# Shaping a helical minibinder against a Daphnia CUB domain

A tyrosine stood out at this binding site. It sat in a loop beside a proline, the only aromatic side chain in the site's loops, offering both a ring to lean against and a hydroxyl for hydrogen bonding. The target was a CUB domain-containing protein from Daphnia, possibly just one domain of it, and the binder was a 92-residue minibinder.

Target sequence: MIQFRTPEIKNSKTFNWRITTITPTVQYLVGEKGTLKSPNYPATYPDSSDFRWNIVTAPHTKIQLLFALLETQEEFDFLYVYDGPTINSQLLLEKSGSEPLPFAVNSSTNQVLVRLTSDEAKAFPGFLAVYSTL

Starting binder: EEEEEEEEEEYSEEERKQIMADIFEEMLLVLMELRNVELMKEFAIEFKEWFKSLGSEDFGEMLEKMKEKFEELKERHEEEKEEEEEEEEEEQ

Folding the sequences together gives this model.
């Protein structure tokens, strides 16, 4: 018999031992510019979590995000950026692990969803980012 | 506020990290307002080096380095902006 584990919202560590439902934590960022960072940054983000930041700017504007710092557990914890307000919007970015250099992401609309997911173990500092309208 | 910085043990390692991250966040946002992604990237790269050396340098000197770099980047932005305006005069 193998040990039983719950699949998290990620597909890479799935075992047949238990199912855990994660309720997303959603934060809304409204304004023409701002910052966002993982919970507790620069300390480590919580495990077994689904954090979401919904960025909304003025109609007819676009959003530029700069991720200055990103450090997550590679292959298990993921940063996603969607071009729109939901996870059904077009995916602009999916990253995991440590990024040695900052990187930018541009939306095509005035709404972006940033999402950080973490599995049951080991957490890292996460990310720090800024955004502004274009 | 922790006016006695001379001491107090003033700031634990975790507190120092938090203070630096908070200051960096504010400064980075200002640079983002200038719409100069390259300068923001340069600042972030430098910040990572300073962040790594937190335990091995005087904290106050490190904060001064951050401030000096921030002001340097703002100055360079204004110089780049002036160059762009001159080039726009050339566009027919």
């Amino acid at each position: 018999m193998i040990q039983f584990r719950t699949p998290e919202i990620k597909n890479s560590k799935t075992f047949n031992w238990r199912i855990t439902t994660i309720t997303p934590t959603v934060q809304y960022l409204v304004g023409e510019k701002g910052t966002l960072k993982s919970p507790n940054y620069p300390a480590t983000y919580p495990d077994s979590s689904d954090f979401r930041w919904n960025i909304v700017t003025a109609p007819h504007t676009k959003i530029q995000l700069l991720f200055a710092l990103l450090e997550t557990q590679e292959e298990f914890d993921f940063l996603y950026v969607y071009d729109g307000p939901t996870i059904n919007s077009q995916l602009l970015l999916e990253k995991s692990g440590s990024e040695p250099l900052p990187f930018a992401v541009n939306s095509s609309t005035n709404q972006v969803l940033v999402r950080l997911t973490s599995d049951e173990a080991k957490a890292f500092p996460g990310f720090l980012a800024v955004y502004s309208t274009l | 506020e922790e006016e006695e910085e001379e001491e107090e043990e003033e700031y634990s390692e975790e507190e120092r990290k938090q203070i630096m991250a908070d200051i960096f966040e504010e400064m980075l946002l200002v640079l983002m307002e200038l719409r100069n992604v390259e300068l923001m990237k340069e600042f972030a790269i430098e910040f990572k080096e300073w962040f790594k050396s937190l335990g091995s340098e005087d904290f106050g000197e490190m904060l001064e380095k951050m401030k000096e770099k921030f002001e340097e980047l703002k100055e360079r932005h204004e110089e780049e902006k002036e160059e762009e305006e001159e080039e726009e005069e050339e566009e027919q």

That tyrosine was the target's Y41. Nearby strands presented the nonpolar L66, A68, L69, L128 and V130 and the polar K33, T35 and K37, while another loop ran from E99 to P102. The binder laid its first two helices across this surface.

Every structure and every verdict on binding here came from computation, with no experiment behind it. At each step, a script made substitutions in the best binder so far, called the parent. Substituted residues always belong to the binder, and the partners they touched belong to the target.

## Step 1: F47Y

F47, on the second helix, rested against the target's L69. With tyrosine in its place, the design was predicted to bind better and became the parent.

Y47 kept the L69 contact and added a hydrogen bond to the target's Y41. The extra hydroxyl probably explained the gain, which came even though the binder's Q18 lost a hydrogen bond, D22 a salt bridge and K48 its contact with L69.

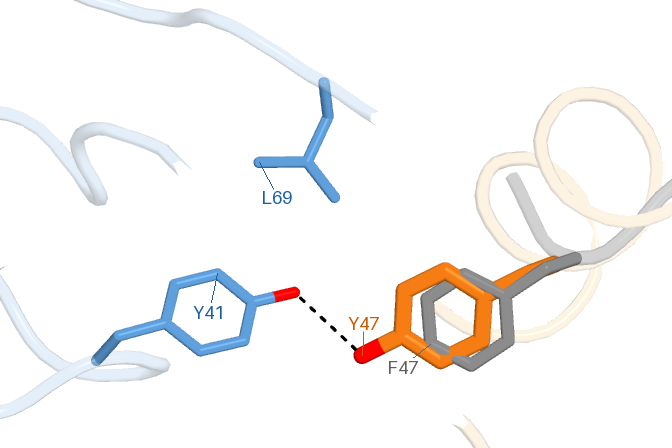
F47Y beside target Y41 and L69, with the old side chain in gray, the new one in orange and the target's residues in blue. Throughout, dashed lines are the polar contacts of just the one model drawn; the discussion ignores those that don't recur across predictions.

## Step 2: I45L, Y47F and E91N

I45 lay against the target's L101 and P102, Y47 engaged Y41 and L69, and E91, on the third helix, had no steady partner. The variant underperformed in silico.

L45 only grazed L101, F47 lacked the hydrogen bond to Y41, and N91 stayed uninvolved. Either loss on the second helix could have been responsible.

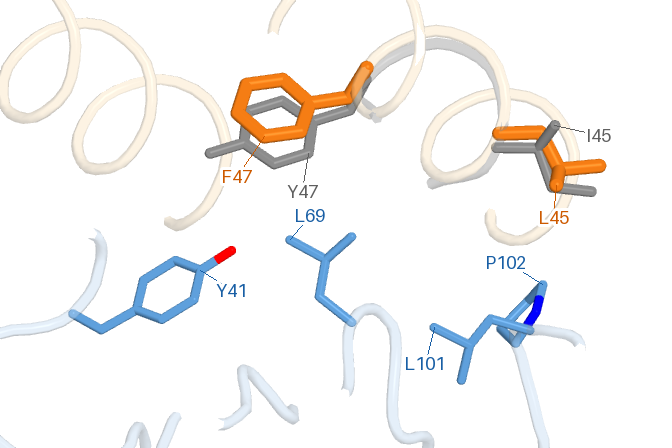
Y47F and I45L with target Y41, L69, L101 and P102.

## Step 3: K17E, A44L and Y47F

K17, on the first helix, brushed the target's P42. The small A44 nestled against A68 and P102, and Y47 was bonded to Y41. This combination was predicted to bind far worse.

No reliable binding pose emerged, so there were no new contacts to read. Leucine may have been too bulky for the alanine's place, but the charge reversal and the missing hydroxyl could also have contributed.

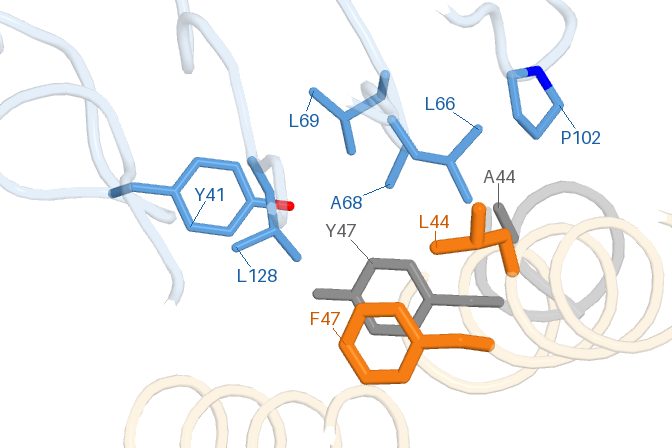
A44L and Y47F with target Y41, A68, L69 and P102.

## Step 4: I45F

Here only I45, the partner of the target's L101 and P102, was replaced. The modelled interface deteriorated.

F45 made no steady contact with the target. Its rigid ring apparently could not settle against the loop as isoleucine had.

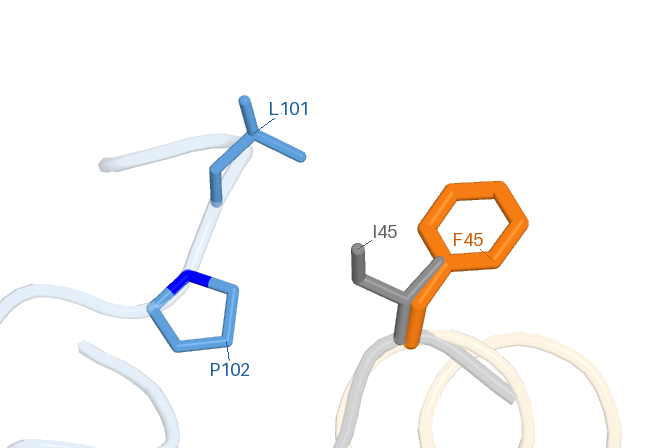
I45F near target L101 and P102.

## Step 5: F24I

On the first helix, F24 spanned the target's A68 and L128. Isoleucine at this position made a far poorer predicted binder.

I24 lost A68 and scarcely reached L128. Both side chains are hydrophobic, so the large drop suggested that this patch needed the ring's reach and breadth.

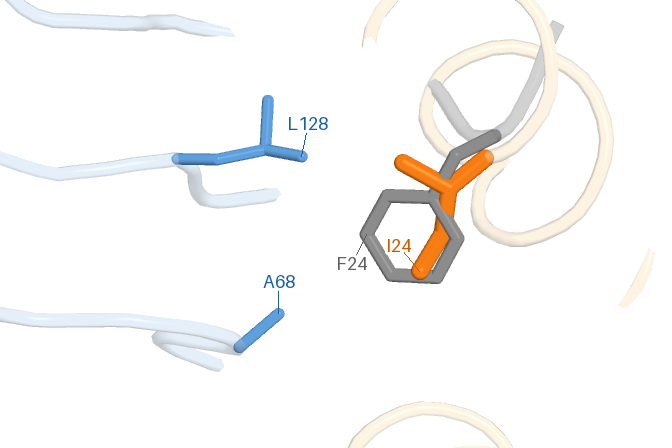
F24I with target A68 and L128.

## Step 6: E25Y, L29T and R35N

E25 lay along the target's T35, K37 and L128, with a hydrogen bond to T35 and a salt bridge to K37. L29 covered K33, G34 and T35, while the binder's R35, in the loop between helices, bonded to the backbone of T133. Together, the substitutions were predicted to destabilize the complex severely.

Y25 kept the packing without the polar bonds, T29 just skimmed T35, and N35 had no steady partner. The cost may have been spread over all three positions.

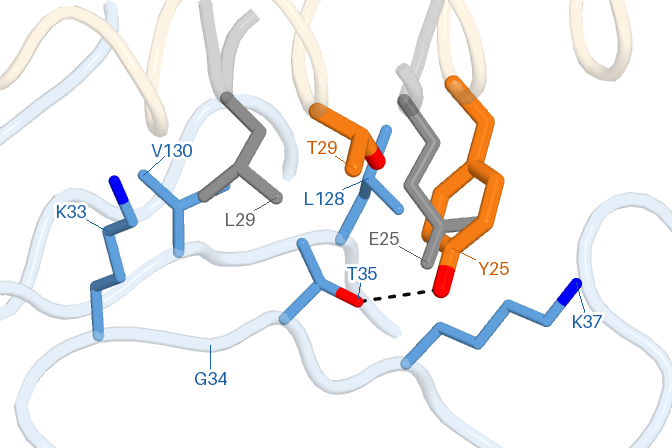
E25Y and L29T with target K33, G34, T35, K37 and L128.

## Step 7: E33S, V37L and K48R

The binder's E33 formed a salt bridge with the target's K33. V37, on the second helix, lightly touched Q64 and L66, and K48 bonded to the backbone of E99. This design outperformed the parent in silico and replaced it, carrying Y47 along.

S33 traded the salt bridge for a hydrogen bond to K33. The longer L37 settled against Q64, L66 and A104. R48 lay against L69 and bonded to the backbones of both E99 and P100, as arginine's several hydrogen-bond donors allow. Fuller packing and added bonding probably helped, though no single substitution could take the credit.

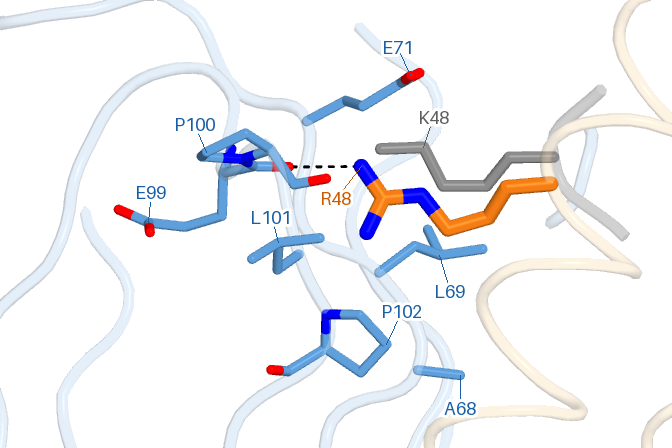
K48R with target L69, E99 and P100.

## Step 8: K41P, Y47E and R48I

The binder's K41 rested on the target's L66 and P102, Y47 met Y41 and L69, and R48 linked L69 with the E99–P100 backbone. The modelled interface deteriorated sharply.

The binder shifted, leaving P41 against Q64, I48 against L66, A68 and P102, and E47 without a steady partner. Proline tends to disrupt helices, which may have compounded the loss of the hydrogen bonds from positions 47 and 48.

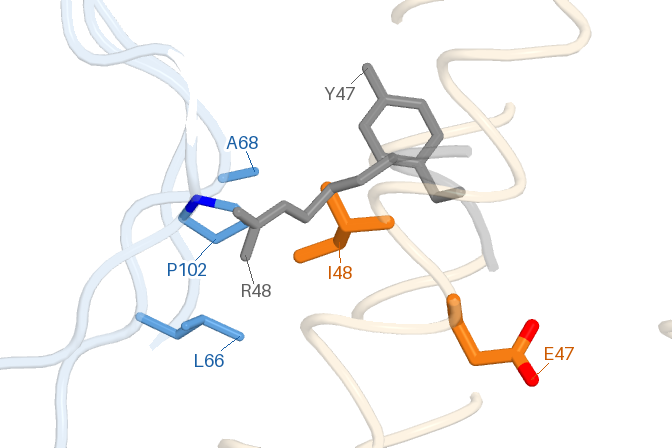
R48I and Y47E with target L66, A68 and P102, the old binder laid onto the new pose.

## Step 9: K17R, L28I and Y47F

K17 made glancing contact with the target's P42, L28 sat on V130, and Y47 held its bond to Y41. The result was a poorer predicted binder.

R17 gained a hydrogen bond to the P42 backbone, I28 still met V130, and F47 retained only L69. The missing hydroxyl was the likeliest cause, consistent with step 1.

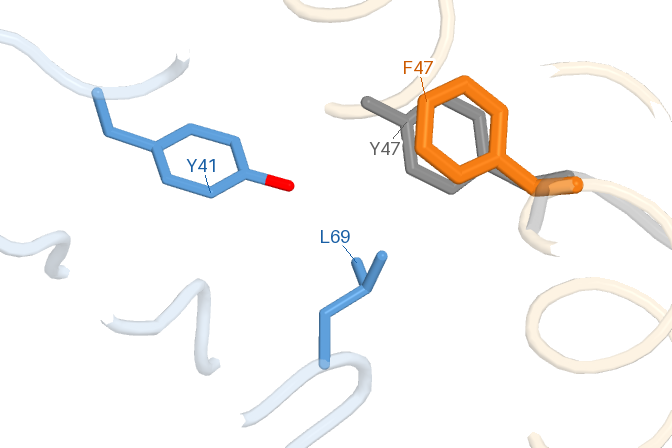
Y47F with target Y41 and L69.

## Step 10: R35L, K41V and I45L

The binder's R35 bonded to the target's T133 backbone, its K41 touched L66 and P102, and I45 met L101 and P102. The variant was predicted to bind worse.

L35, whose side chain cannot hydrogen-bond, only skimmed Q64, S132 and L134. The shorter V41 lost L66. L45 kept both of its partners this time, so the other two substitutions were the more obvious suspects.

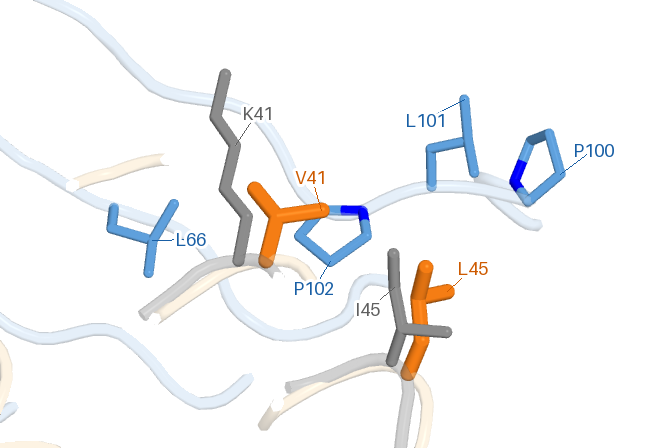
I45L and K41V with target L66, L101 and P102.

## Step 11: E25D, M40F and R48I

E25 engaged the target's T35, K37 and L128, M40 leaned on L66, and R48 bonded to the E99–P100 backbone. In silico, this design underperformed by a wide margin.

The pose moved. D25 kept the salt bridge but lost L128 and the hydrogen bond to T35, F40 touched L66 and V130, and I48 retained only L69. The binder's A21 also left Y41 and P42, and F24 left A68. The bulkier F40 or the lost bonds may have unseated the helices.

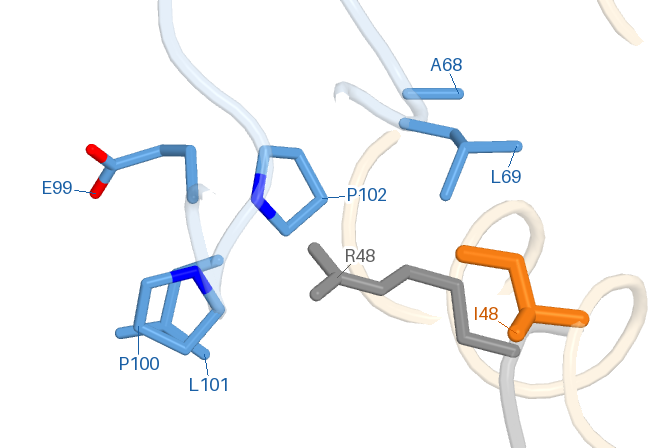
R48I with target L69, E99 and P100.

## Step 12: D22L, E25M and A44F

D22 was only just in contact with the target's K37, E25 held T35, K37 and L128, and A44 fitted against A68 and P102. The predicted complex was greatly destabilized.

L22 had no steady partner, and M25 touched T35 and L128 without polar bonds. F44 kept the alanine's partners, but the binder's Y47 lost L69 and L37 lost A104. As in step 3, bulk at position 44 was a plausible but unisolated cause.

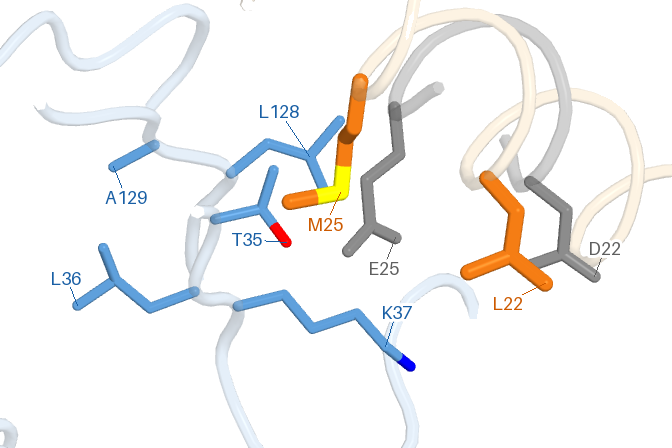
E25M and D22L with target T35, K37 and L128.

## Step 13: I45M

I45, still against the target's L101 and P102, became methionine. Predicted binding was about the same, and the parent was retained.

M45 kept both contacts. Its flexible chain presumably adapted to the loop in a way that phenylalanine could not.

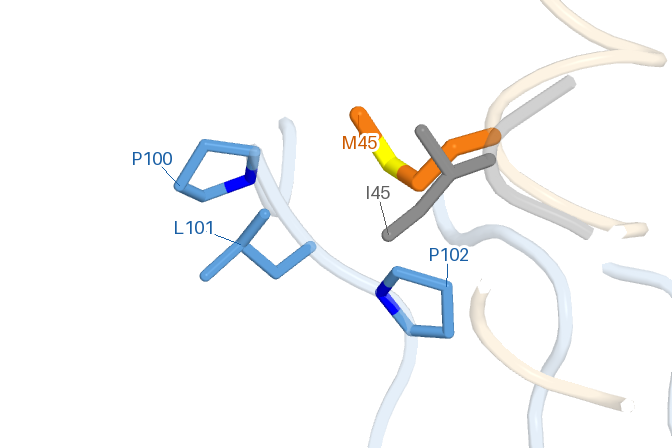
I45M with target P100, L101 and P102.

## Step 14: K17R, Y47F and R48K

K17 skimmed the target's P42, Y47 bonded to Y41, and R48 bonded to the E99–P100 backbone. The design underperformed its parent in silico.

R17 again reached the P42 backbone, and K48 formed a salt bridge with E99. Both F47 and K48 still touched L69. The new bonds apparently did not make up for those lost to Y41 and the loop backbone.

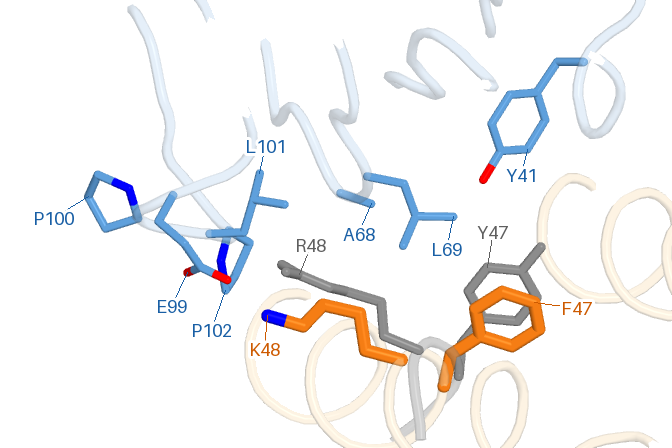
R48K and Y47F with target Y41, L69, E99 and P100.

## Step 15: L29F, K41Q and R48Q

L29 covered the target's K33, G34 and T35, the binder's K41 touched L66 and P102, and R48 joined L69 to the E99–P100 backbone. This trio was predicted to destabilize the complex.

F29 covered the same residues as leucine, but Q41 lost L66 and Q48 kept only L69. The damage more likely lay on the second helix.

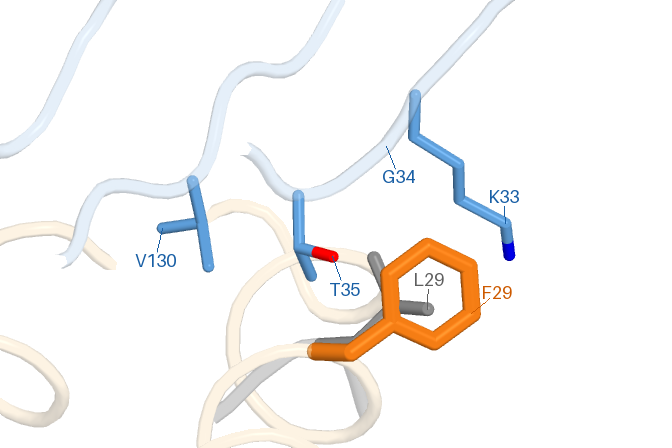
L29F with target K33, G34 and T35.

## Step 16: E4T

E4 sat in a loop near the binder's N-terminus, with no steady target contact. The modelled interface was essentially unchanged, so the parent stayed.

T4 found no partner either, which probably explained why it made so little difference.

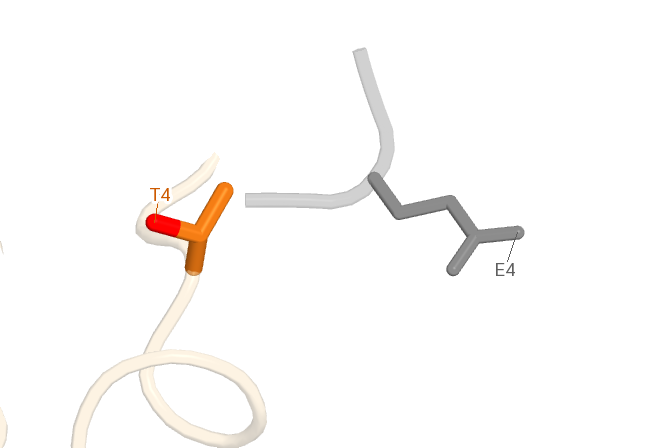
E4T with the old binder laid onto the new pose and no target residue close enough to draw.

## Step 17: Q18E, E25P and F51Y

Q18 brushed the target's Y41 and P42, E25 engaged T35, K37 and L128, and F51 rested on P42. The variant was a poorer predicted binder.

E18 settled against P42 while Y51 drew back from it. P25 touched T35 and L128 but lacked glutamate's polar bonds. Farther along, the binder's L29 and S33 both lost K33, perhaps because proline distorted the first helix.

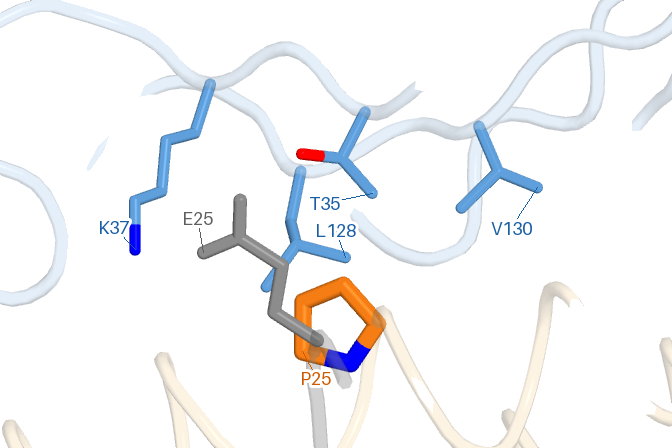
E25P with target T35, K37 and L128.

## Step 18: E25H

This time E25, with its bonds to the target's T35 and K37 and its contact with L128, was replaced alone. Histidine performed about equally in silico and was not carried forward.

H25 lay along T35, L36, K37 and L128 and bonded to the backbone of A129, while the binder's L28 gained L66. These contacts seemed to compensate, suggesting that the salt bridge itself was dispensable.

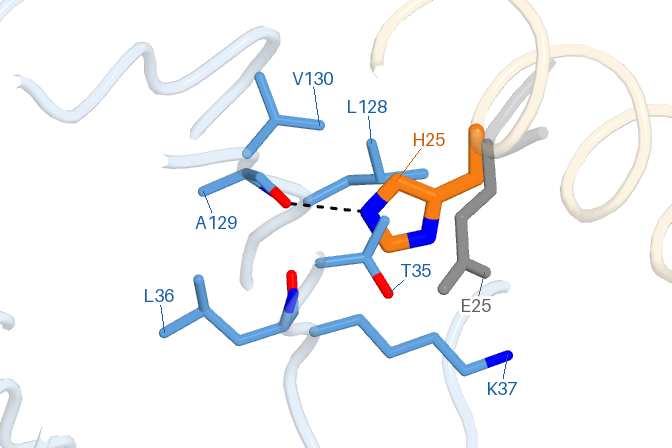
E25H with target T35, L36, K37, L128 and A129.

## The best design

The step 7 design, carrying E33S, V37L, F47Y and K48R, was the best overall. It was predicted to bind better than the starting design, and its interface was modelled with confidence.

Final binder: EEEEEEEEEEYSEEERKQIMADIFEEMLLVLMSLRNLELMKEFAIEYREWFKSLGSEDFGEMLEKMKEKFEELKERHEEEKEEEEEEEEEEQ

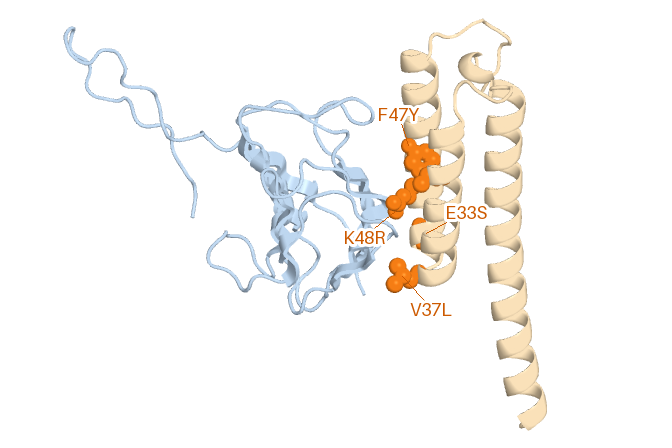
The whole final complex, with the target in pale blue, the binder in pale orange and the side chains that differ from the start as orange spheres.

## What this target wants

The predictions favored a hydrophobic center with hydrogen bonds around its edge. Single substitutions gave the firmest evidence. They supported phenylalanine at binder position 24, over the target's A68 and L128, and tyrosine at 47, touching L69 and bonding to Y41. Position 45 accepted isoleucine or methionine against L101 and P102. Position 25 accepted glutamate or histidine, both of which combined packing with a hydrogen bond.

Grouped substitutions gave more tentative support to leucine at 37, serine at 33 and arginine at 48, along with keeping R35, the long K41 and the small A44. The binder's A21, L28, L29, M32, M40 and F51 completed the nonpolar face, though none was tested alone.

The predictions argued most directly against isoleucine at 24, phenylalanine at 45 and dropping the hydroxyl at 47. With less certainty, they also disfavored bulk at 44, proline in either contacting helix, and side chains at 48 that gave up the bonds to the target's E99–P100 backbone.